# Side-chain replacements in a minibinder against nucleoid-associated protein EII25_05535

The target is the nucleoid-associated protein EII25_05535 from Erysipelotrichaceae.

Target sequence: MDLSKLMKQAQQMQRDLAKQEEALKAQVYEGSASNNQVVVTVSGEQKVLSLEIAEELINKEDKDILQDLVMIAINDALTKASDDRAEKMDALTAGIKVPGMF

Starting binder sequence: SDAIEARRRFLQRVIRKLRAVIRMLRDALRTAPLSEEQRAILERVVRVIEGILARAERKAAAL

This is the structural model for those sequences.
């Protein structure tokens, strides 16, 4: 095994990871509930960026339902963000080459 | 079915490669004359690859 070549590959992977992390922070993910009556966007940093609620859901009688739909929409957006992050990180391994010494 | 089996075989190839890479990196950490900076780089890369391996293993088990 050539230590110099191994270190070069490890350093390149570390740079690629940092670049991917930066790109993921800039991504926006949309979650929704009840046929888009509640729509939420979050960032790849897991920060809520926007919340939109259909006017028909805004009344005293539907407080509990509205709270549930908002939580569903937020969790939907966060799940999409988590899934995209995992997919992007998994893709970084596609080009890994194992030296022929093993 | 056929598509599921093809995806399973793909994931197993990925898993084998990731395990081989981790083994190579840990062998270097154990035996190579590394500076503190070099060791930190390899340890960080190992941790990242181990995380990717764990996710690949979960995906394969779920098929």
């Amino acid at each position: 095994m050539d230590l110099s070549k191994l270190m070069k590959q490890a350093q390149q992977m570390q740079r690629d990871l940092a670049k991917q992390e930066e790109a993921l922070k800039a991504q926006v993910y949309e979650g929704s509930a009840s046929n888009n009556q509640v729509v939420v966007t979050v960032s790849g940093e897991q920060k809520v960026l926007s919340l939109e609620i259909a006017e028909e859901l805004i009344n005293k009688e539907d407080k509990d339902i509205l709270q549930d739909l908002v939580m569903i929409a937020i969790n939907d957006a966060l799940t999409k963000a988590s899934d995209d992050r995992a997919e992007k990180m998994d893709a970084l391994t596609a080009g890994i080459k194992v030296p022929g010494m093993f | 079915s056929d598509a599921i089996e093809a995806r399973r075989r793909f994931l197993q190839r990925v898993i084998r490669k990731l395990r081989a890479v981790i083994r190579m990196l840990r062998d270097a950490l154990r035996t190579a004359p590394l500076s503190e900076e070099q060791r930190a780089i390899l340890e960080r890369v190992v941790r990242v690859i181990e995380g990717i391996l764990a996710r690949a293993e979960r995906k394969a088990a779920a098929l």

All structures and binding outcomes here come from computation rather than experiment.

## 1. K17A + I41L

The first mutant combines K17A in the binder's first helix with I41L in its second, and predicted binding is essentially unchanged. One replacement removes a long, positively charged side chain, while the other moves the branch point of a hydrophobic one. Neither this mutant nor the starting design can be placed reliably on the target, so their contacts cannot be compared. The starting design remains the best design so far.

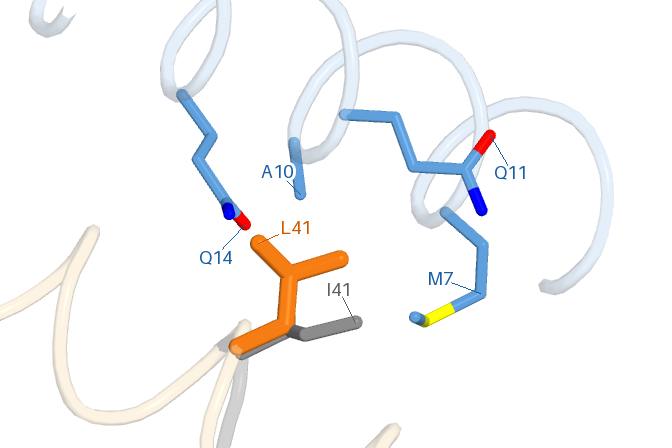
Binder replacement I41L is shown with the old side chain in gray, the new one in orange, and target residues Met7, Ala10, Gln11 and Gln14 in blue. In every panel, a dashed line is a polar contact in that particular model; the description keeps to bonds found in a majority of the models.

## 2. R44A

R44A, in the binder's second helix, makes no appreciable difference to predicted binding. It trims a charged arginine to a methyl group that suits a helix well. The binding mode remains uncertain, so no contact can be assigned to either residue, and the binder keeps Arg44.

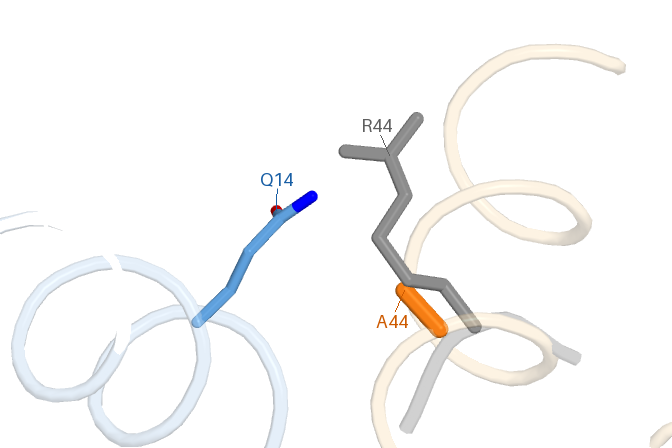
Binder replacement R44A is shown with target Gln14.

## 3. L25K + A28W

With L25K + A28W, predicted binding is weaker than for the starting design. Both replacements lie in the binder's first helix, where they add a positive charge and a bulky aromatic ring. There is no dependable model of the complex to explain the loss, and this mutant alone cannot separate their effects. The pair is dropped.

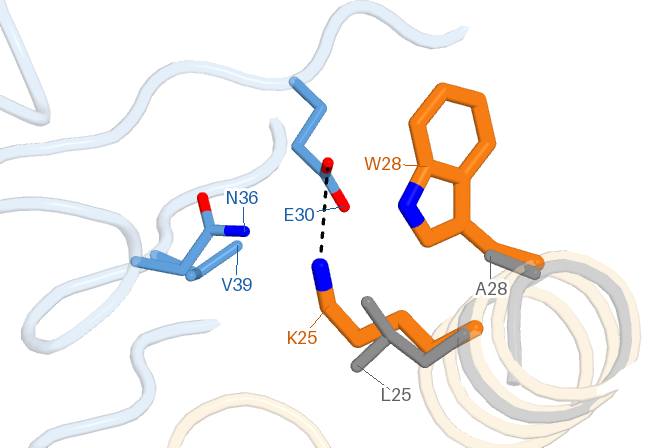
L25K + A28W is shown with target Glu30, Asn36 and Val39, with the previous binder overlaid on the new pose.

## 4. L25K

L25K on its own also weakens predicted binding, so a loss does not require the tryptophan at binder position 28. A long, charged side chain may be a poor substitute for leucine at this point in the first helix, although the binder's placement is too uncertain to show why. The replacement is not kept.

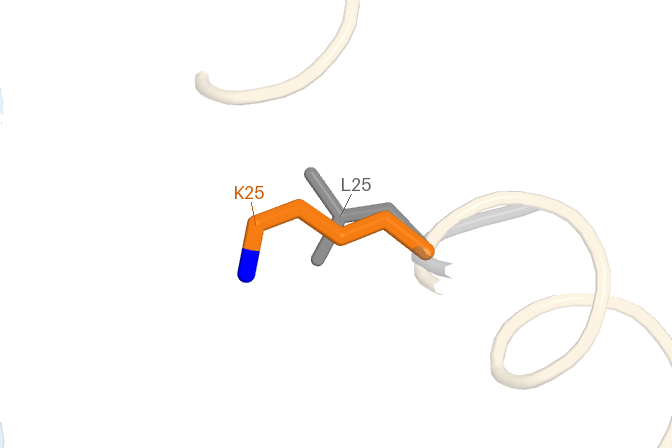
L25K is shown with the previous binder overlaid on the new pose and no target residue close enough to draw.

## 5. R55K

Predicted binding is weaker for R55K, in the binder's second helix. Lysine preserves the positive charge but exchanges arginine's flat guanidinium group for an amine with fewer ways to form hydrogen bonds. Charge alone may therefore be insufficient here, though neither design offers trustworthy contacts to support that inference. The binder retains Arg55.

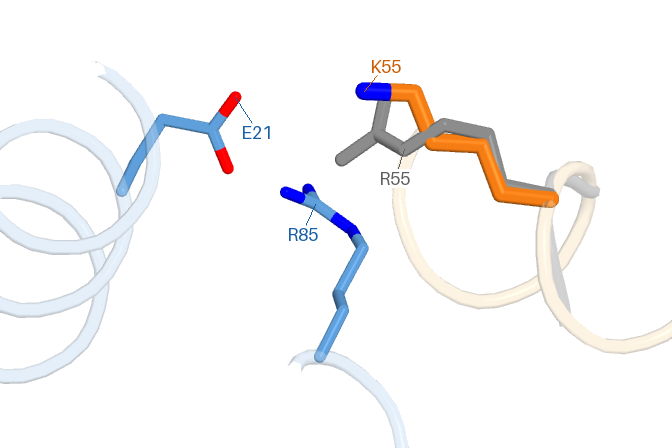
R55K is shown with target Glu21 and Arg85, with the previous binder superimposed on the new pose.

## 6. I41N

The I41N mutant has weaker predicted binding than the starting design. It puts a polar amide in place of a hydrophobic side chain in the binder's second helix. Asparagine is generally unfavorable within helices, which could contribute, but the unresolved binding mode leaves the cause open. The starting design is still the best design so far.

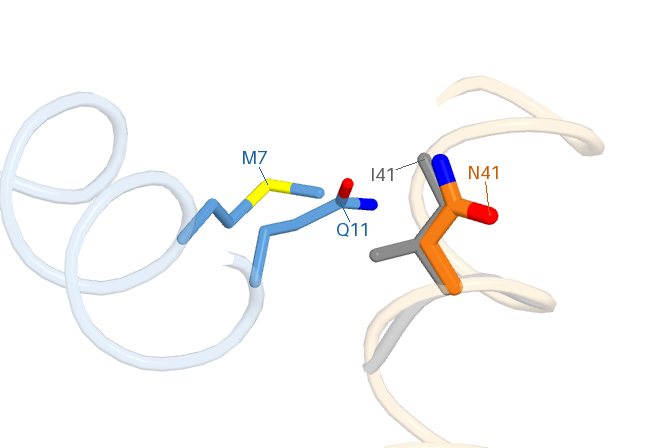
I41N is shown with target Met7 and Gln11, with the previous binder superimposed on the new pose.

## 7. V14R

V14R, in the binder's first helix, makes predicted binding much stronger. The binder now takes up a well-defined position on the target. Its Arg14 lies against target Asp90 and forms hydrogen bonds with that residue's backbone and with target Thr93.

Valine is short and has no side-chain hydrogen-bond donor, whereas arginine carries donors at the end of a long, flexible chain. That reach probably lets it anchor the binder to this polar patch of a target helix. The mutant becomes the best design so far.

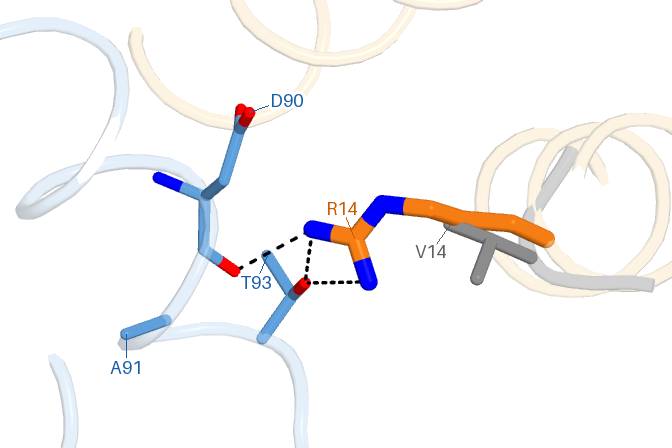
Binder replacement V14R is shown with target Asp90, Ala91 and Thr93.

## 8. I52S

Adding I52S to the V14R design strengthens predicted binding further. In the binder's second helix, Ile52 rests against target Met89, Asp90 and Thr93. Ser52 stays against Thr93 and forms hydrogen bonds with it and with Asp90, suggesting that a small hydroxyl suits these polar neighbors better than a branched hydrocarbon does.

Elsewhere, binder Ile49 shifts from target Met13 to Ile96. Binder Lys17 loses its hydrogen bond to the backbone of target Thr93, and binder Leu18 loses contact with the same residue. These losses are apparently outweighed, and V14R + I52S is carried forward.

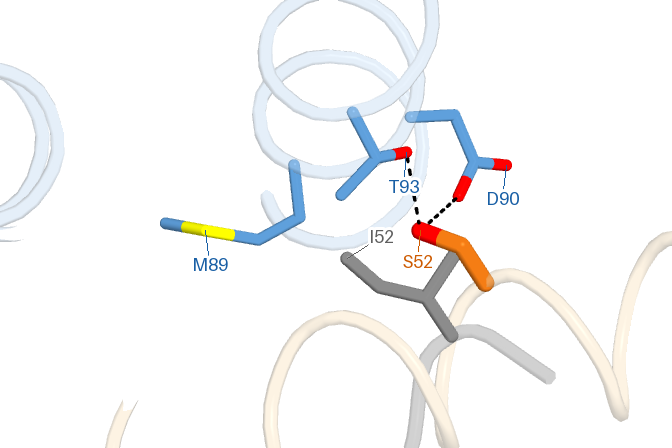
Binder replacement I52S is shown with target Met89, Asp90 and Thr93.

## 9. R55V

Predicted binding becomes much weaker with R55V. From the binder's second helix, Arg55 contacts target Ala86 and Asp90 and forms a salt bridge with the aspartate. Valine keeps only the Ala86 contact, and binder Lys17 also comes away from target Ile96.

Loss of the salt bridge is the likeliest cause. Since lysine also fares worse in the starting design, the position may depend on arginine's reach and hydrogen-bond geometry as well as its charge. Arg55 stays.

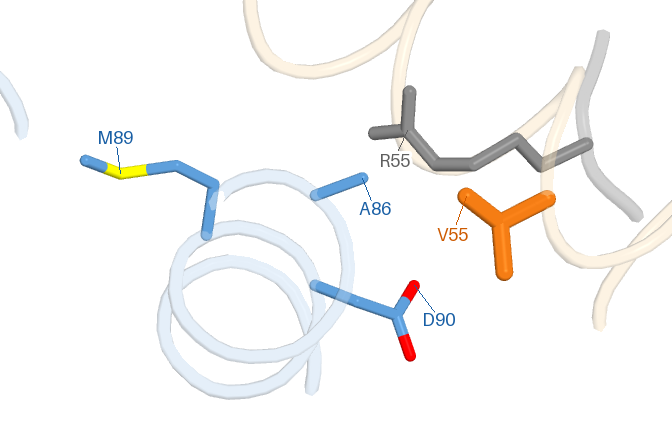
Binder replacement R55V is shown with target Ala86, Met89 and Asp90.

## 10. F10Y

F10Y leaves predicted binding about level with the best design so far. The replacement adds a hydroxyl to an aromatic ring in the binder's first helix. Neither Phe10 nor Tyr10 touches the target consistently, so the new group presumably has no partner across the interface. It is not carried forward.

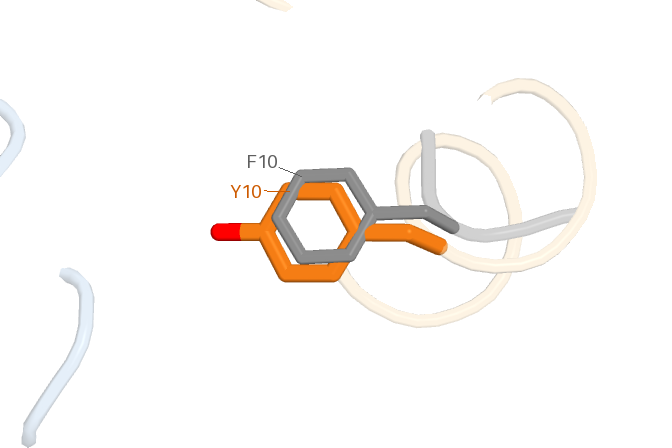
Binder replacement F10Y is shown with no target residue near enough to draw.

## 11. M24E

The M24E mutant shows no clear change in predicted binding. Met24, in the binder's first helix, contacts target Met1 and Val98, while Glu24 contacts target Met1 and Leu6. Tolerance of a charge among these hydrophobic residues suggests a partly exposed site, where glutamate's methylene groups can touch the target while its carboxylate stays in water. The binder keeps Met24.

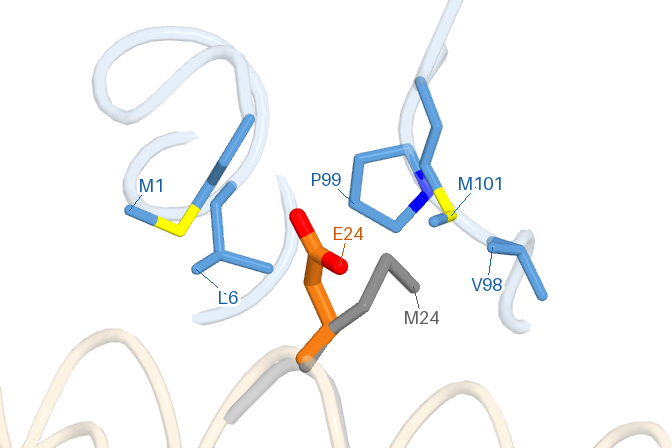
Binder replacement M24E is shown with target Met1, Leu6, Val98, Pro99 and Met101.

## 12. I41T

Predicted binding holds steady with I41T. Ile41, in the binder's second helix, sits against Met7, Ala10, Gln11 and Gln14 of a target helix. Threonine gives up Met7, keeps the others and adds a hydrogen bond to Gln14. Contacts also appear between binder Met24 and target Leu6, and between binder Arg44 and target Gln14.

The new interactions may offset the lost hydrophobic surface. Threonine also shares isoleucine's branching near the backbone, which may help it fit. The best design so far does not change.

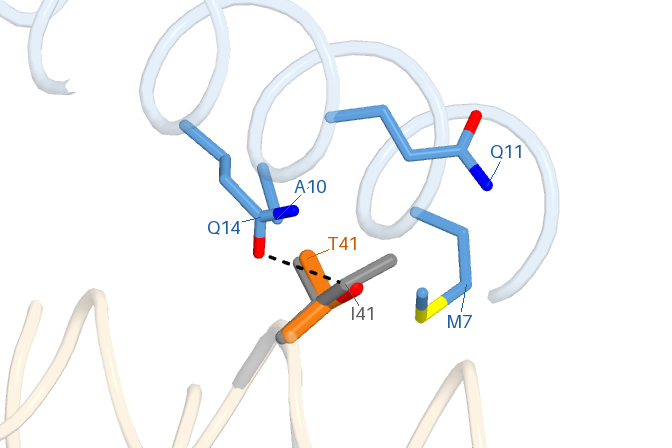
Binder replacement I41T is shown with target Met7, Ala10, Gln11 and Gln14.

## 13. L34F

L34F, in the loop between the binder's helices, yields similar predicted binding. Leu34 touches target Leu3, whereas the larger Phe34 touches target Met7 instead. Exchanging one hydrophobic partner for another appears to bring no net benefit, and Leu34 is retained.

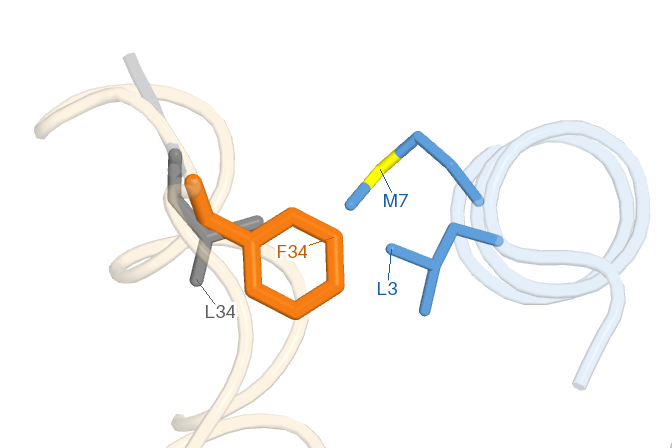
Binder replacement L34F is shown with target Leu3 and Met7.

## 14. M24K + Q38E

Together, M24K + Q38E leave predicted binding roughly where it is. In the binder's first helix, Lys24 only grazes target Met1, where methionine contacts both Met1 and Val98. In the second helix, Glu38 lies against target Met7 just as Gln38 does, and binder Arg44 gains a hydrogen bond to target Gln14.

The replacements could mask each other's effects, but the result agrees with M24E in suggesting that binder position 24 is permissive. Neither is kept.

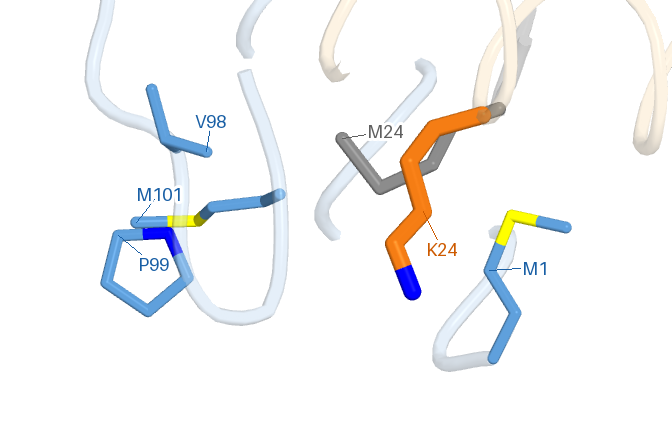
Binder replacement M24K is shown with target Met1, Val98, Pro99 and Met101.

## 15. R44I

With R44I, predicted binding is about the same. Arg44, in the binder's second helix, makes only glancing contact with target Gln14, Leu17 and Glu21, and Ile44 merely brushes Leu17. The arginine has no salt bridge with Glu21 to lose. Along with the neutral R44A result, this suggests that the side chain contributes little, and the replacement is set aside.

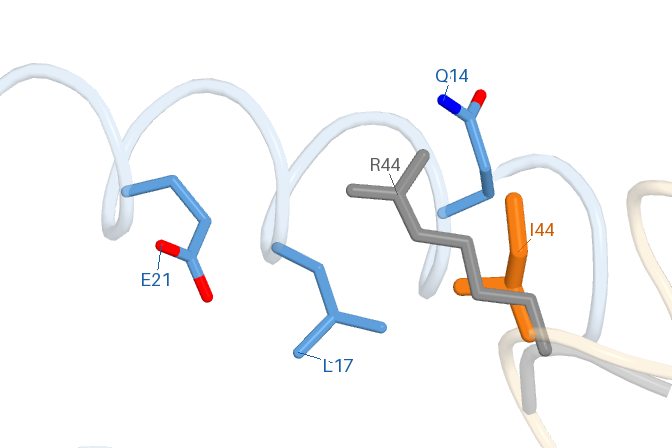
Binder replacement R44I is shown with target Gln14, Leu17 and Glu21.

## 16. L25S + A60L

L25S + A60L gives stronger predicted binding than the V14R + I52S design. In the binder's first helix, Leu25 rests against target Leu6, which the smaller Ser25 scarcely reaches. Position 60, late in the second helix, has no persistent target contact as either alanine or leucine. The local contacts therefore do not explain the gain.

Elsewhere, binder Arg14 adds a hydrogen bond to the backbone of target Thr93, and binder Ala20 and Val48 pick up target Val98 and Met89, respectively. Binder Lys17 loses its hydrogen bonds to the backbone of target Ala94 and Ile96, and binder Met24 leaves target Met1. The binder may be settling into a slightly different position, but neither replacement can be credited individually. Both enter the best design so far.

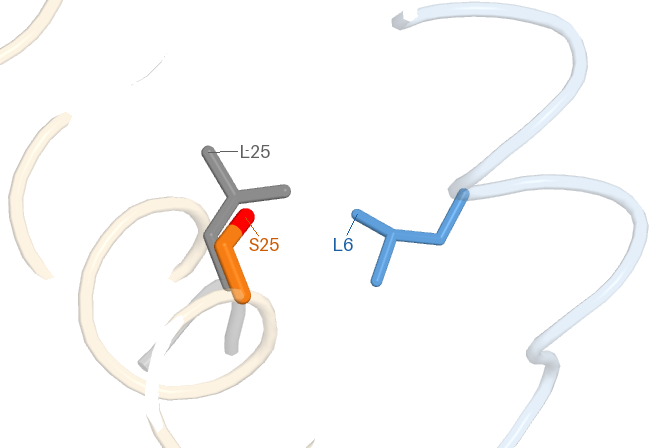
Binder replacement L25S is shown with target Leu6.

## 17. S52H

Predicted binding is much weaker after S52H, in the binder's second helix. His52 contacts target Asp90 and Thr93 and keeps a hydrogen bond to Thr93, but lacks serine's hydrogen bond to Asp90. Binder Arg14 also loses its bond to the Thr93 backbone. Binder Arg44 and Val48 separate from target Leu17 and Met89, respectively, although binder Leu34 gains contact with target Leu3.

The ring probably crowds a closely fitting site. Isoleucine and histidine are both larger than serine, and neither forms the hydrogen bond to Asp90, so size and bonding may both matter. Ser52 is retained.

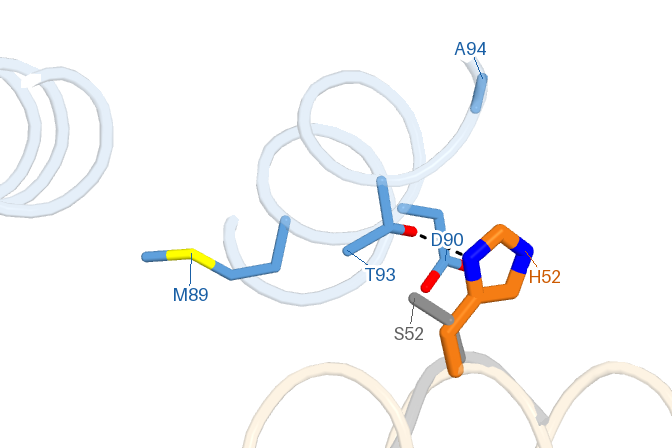
Binder replacement S52H is shown with target Met89, Asp90, Thr93 and Ala94.

## 18. K17S

K17S has little effect on predicted binding. Lys17, in the binder's first helix, lies along Ile96 and Val98 of a target loop, whereas Ser17 only skims Val98. The packing supplied by lysine's long chain thus seems dispensable, and the best design so far stays as it is.

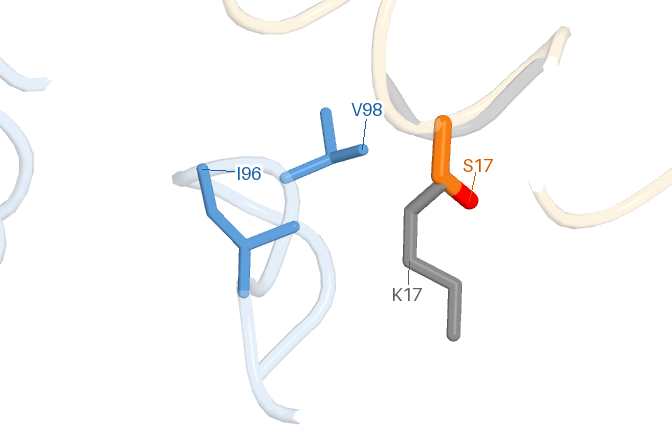
Binder replacement K17S is shown with target Ile96 and Val98.

## The overall best design

The best design of the series carries V14R + L25S + I52S + A60L. Its predicted binding is much stronger than that of the starting design, and its interface is modelled with confidence.

Final binder sequence: SDAIEARRRFLQRRIRKLRAVIRMSRDALRTAPLSEEQRAILERVVRVIEGSLARAERKLAAL

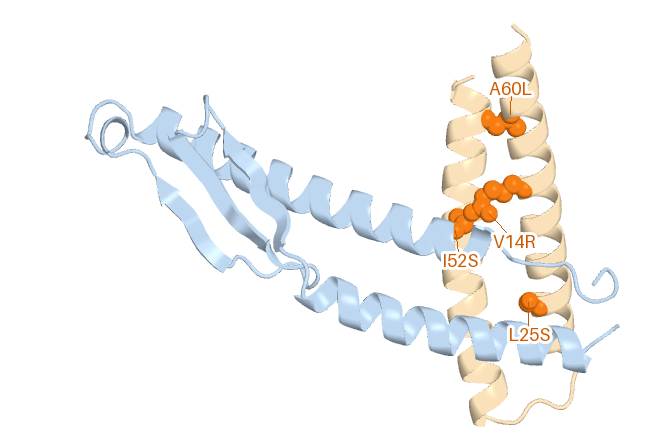
The whole final complex is shown with the target in pale blue, the binder in pale orange, and the side chains that differ from the start as orange spheres.

## What this target wants from a binder

Above all, the predictions favor polar side chains matched to target Asp90 and Thr93. Binder position 14 benefits from arginine, which reaches the backbone of both residues and the Thr93 side chain. Position 52 favors a small hydrogen-bonding residue, with serine engaging both Asp90 and Thr93. Position 55 favors arginine, which forms a salt bridge with Asp90 and rests against target Ala86.

Largely hydrophobic packing completes the modelled interface. Binder Ile41, Leu42, Val45 and Val48 follow the target helix from Met7 to Leu17. Binder Ala20 and Val21 cover the target loop around Ile96 and Val98, and binder Ile49 spans target Met13 and Ile96. Of these positions only 41 is varied, so the importance of the others is inferred from the structure alone.

The replacements tried at binder positions 10, 17, 24, 34, 38 and 44, some only in pairs, leave predicted binding about the same, as does threonine at 41. Ser25 and Leu60 are favored as a pair, for reasons that remain uncertain.

The predictions argue most strongly against valine at binder positions 14 and 55 and histidine at 52, where isoleucine is also inferior to serine. Lysine at 25 or 55 and asparagine at 41 are disfavored too, although those comparisons come from designs whose placement on the target is uncertain.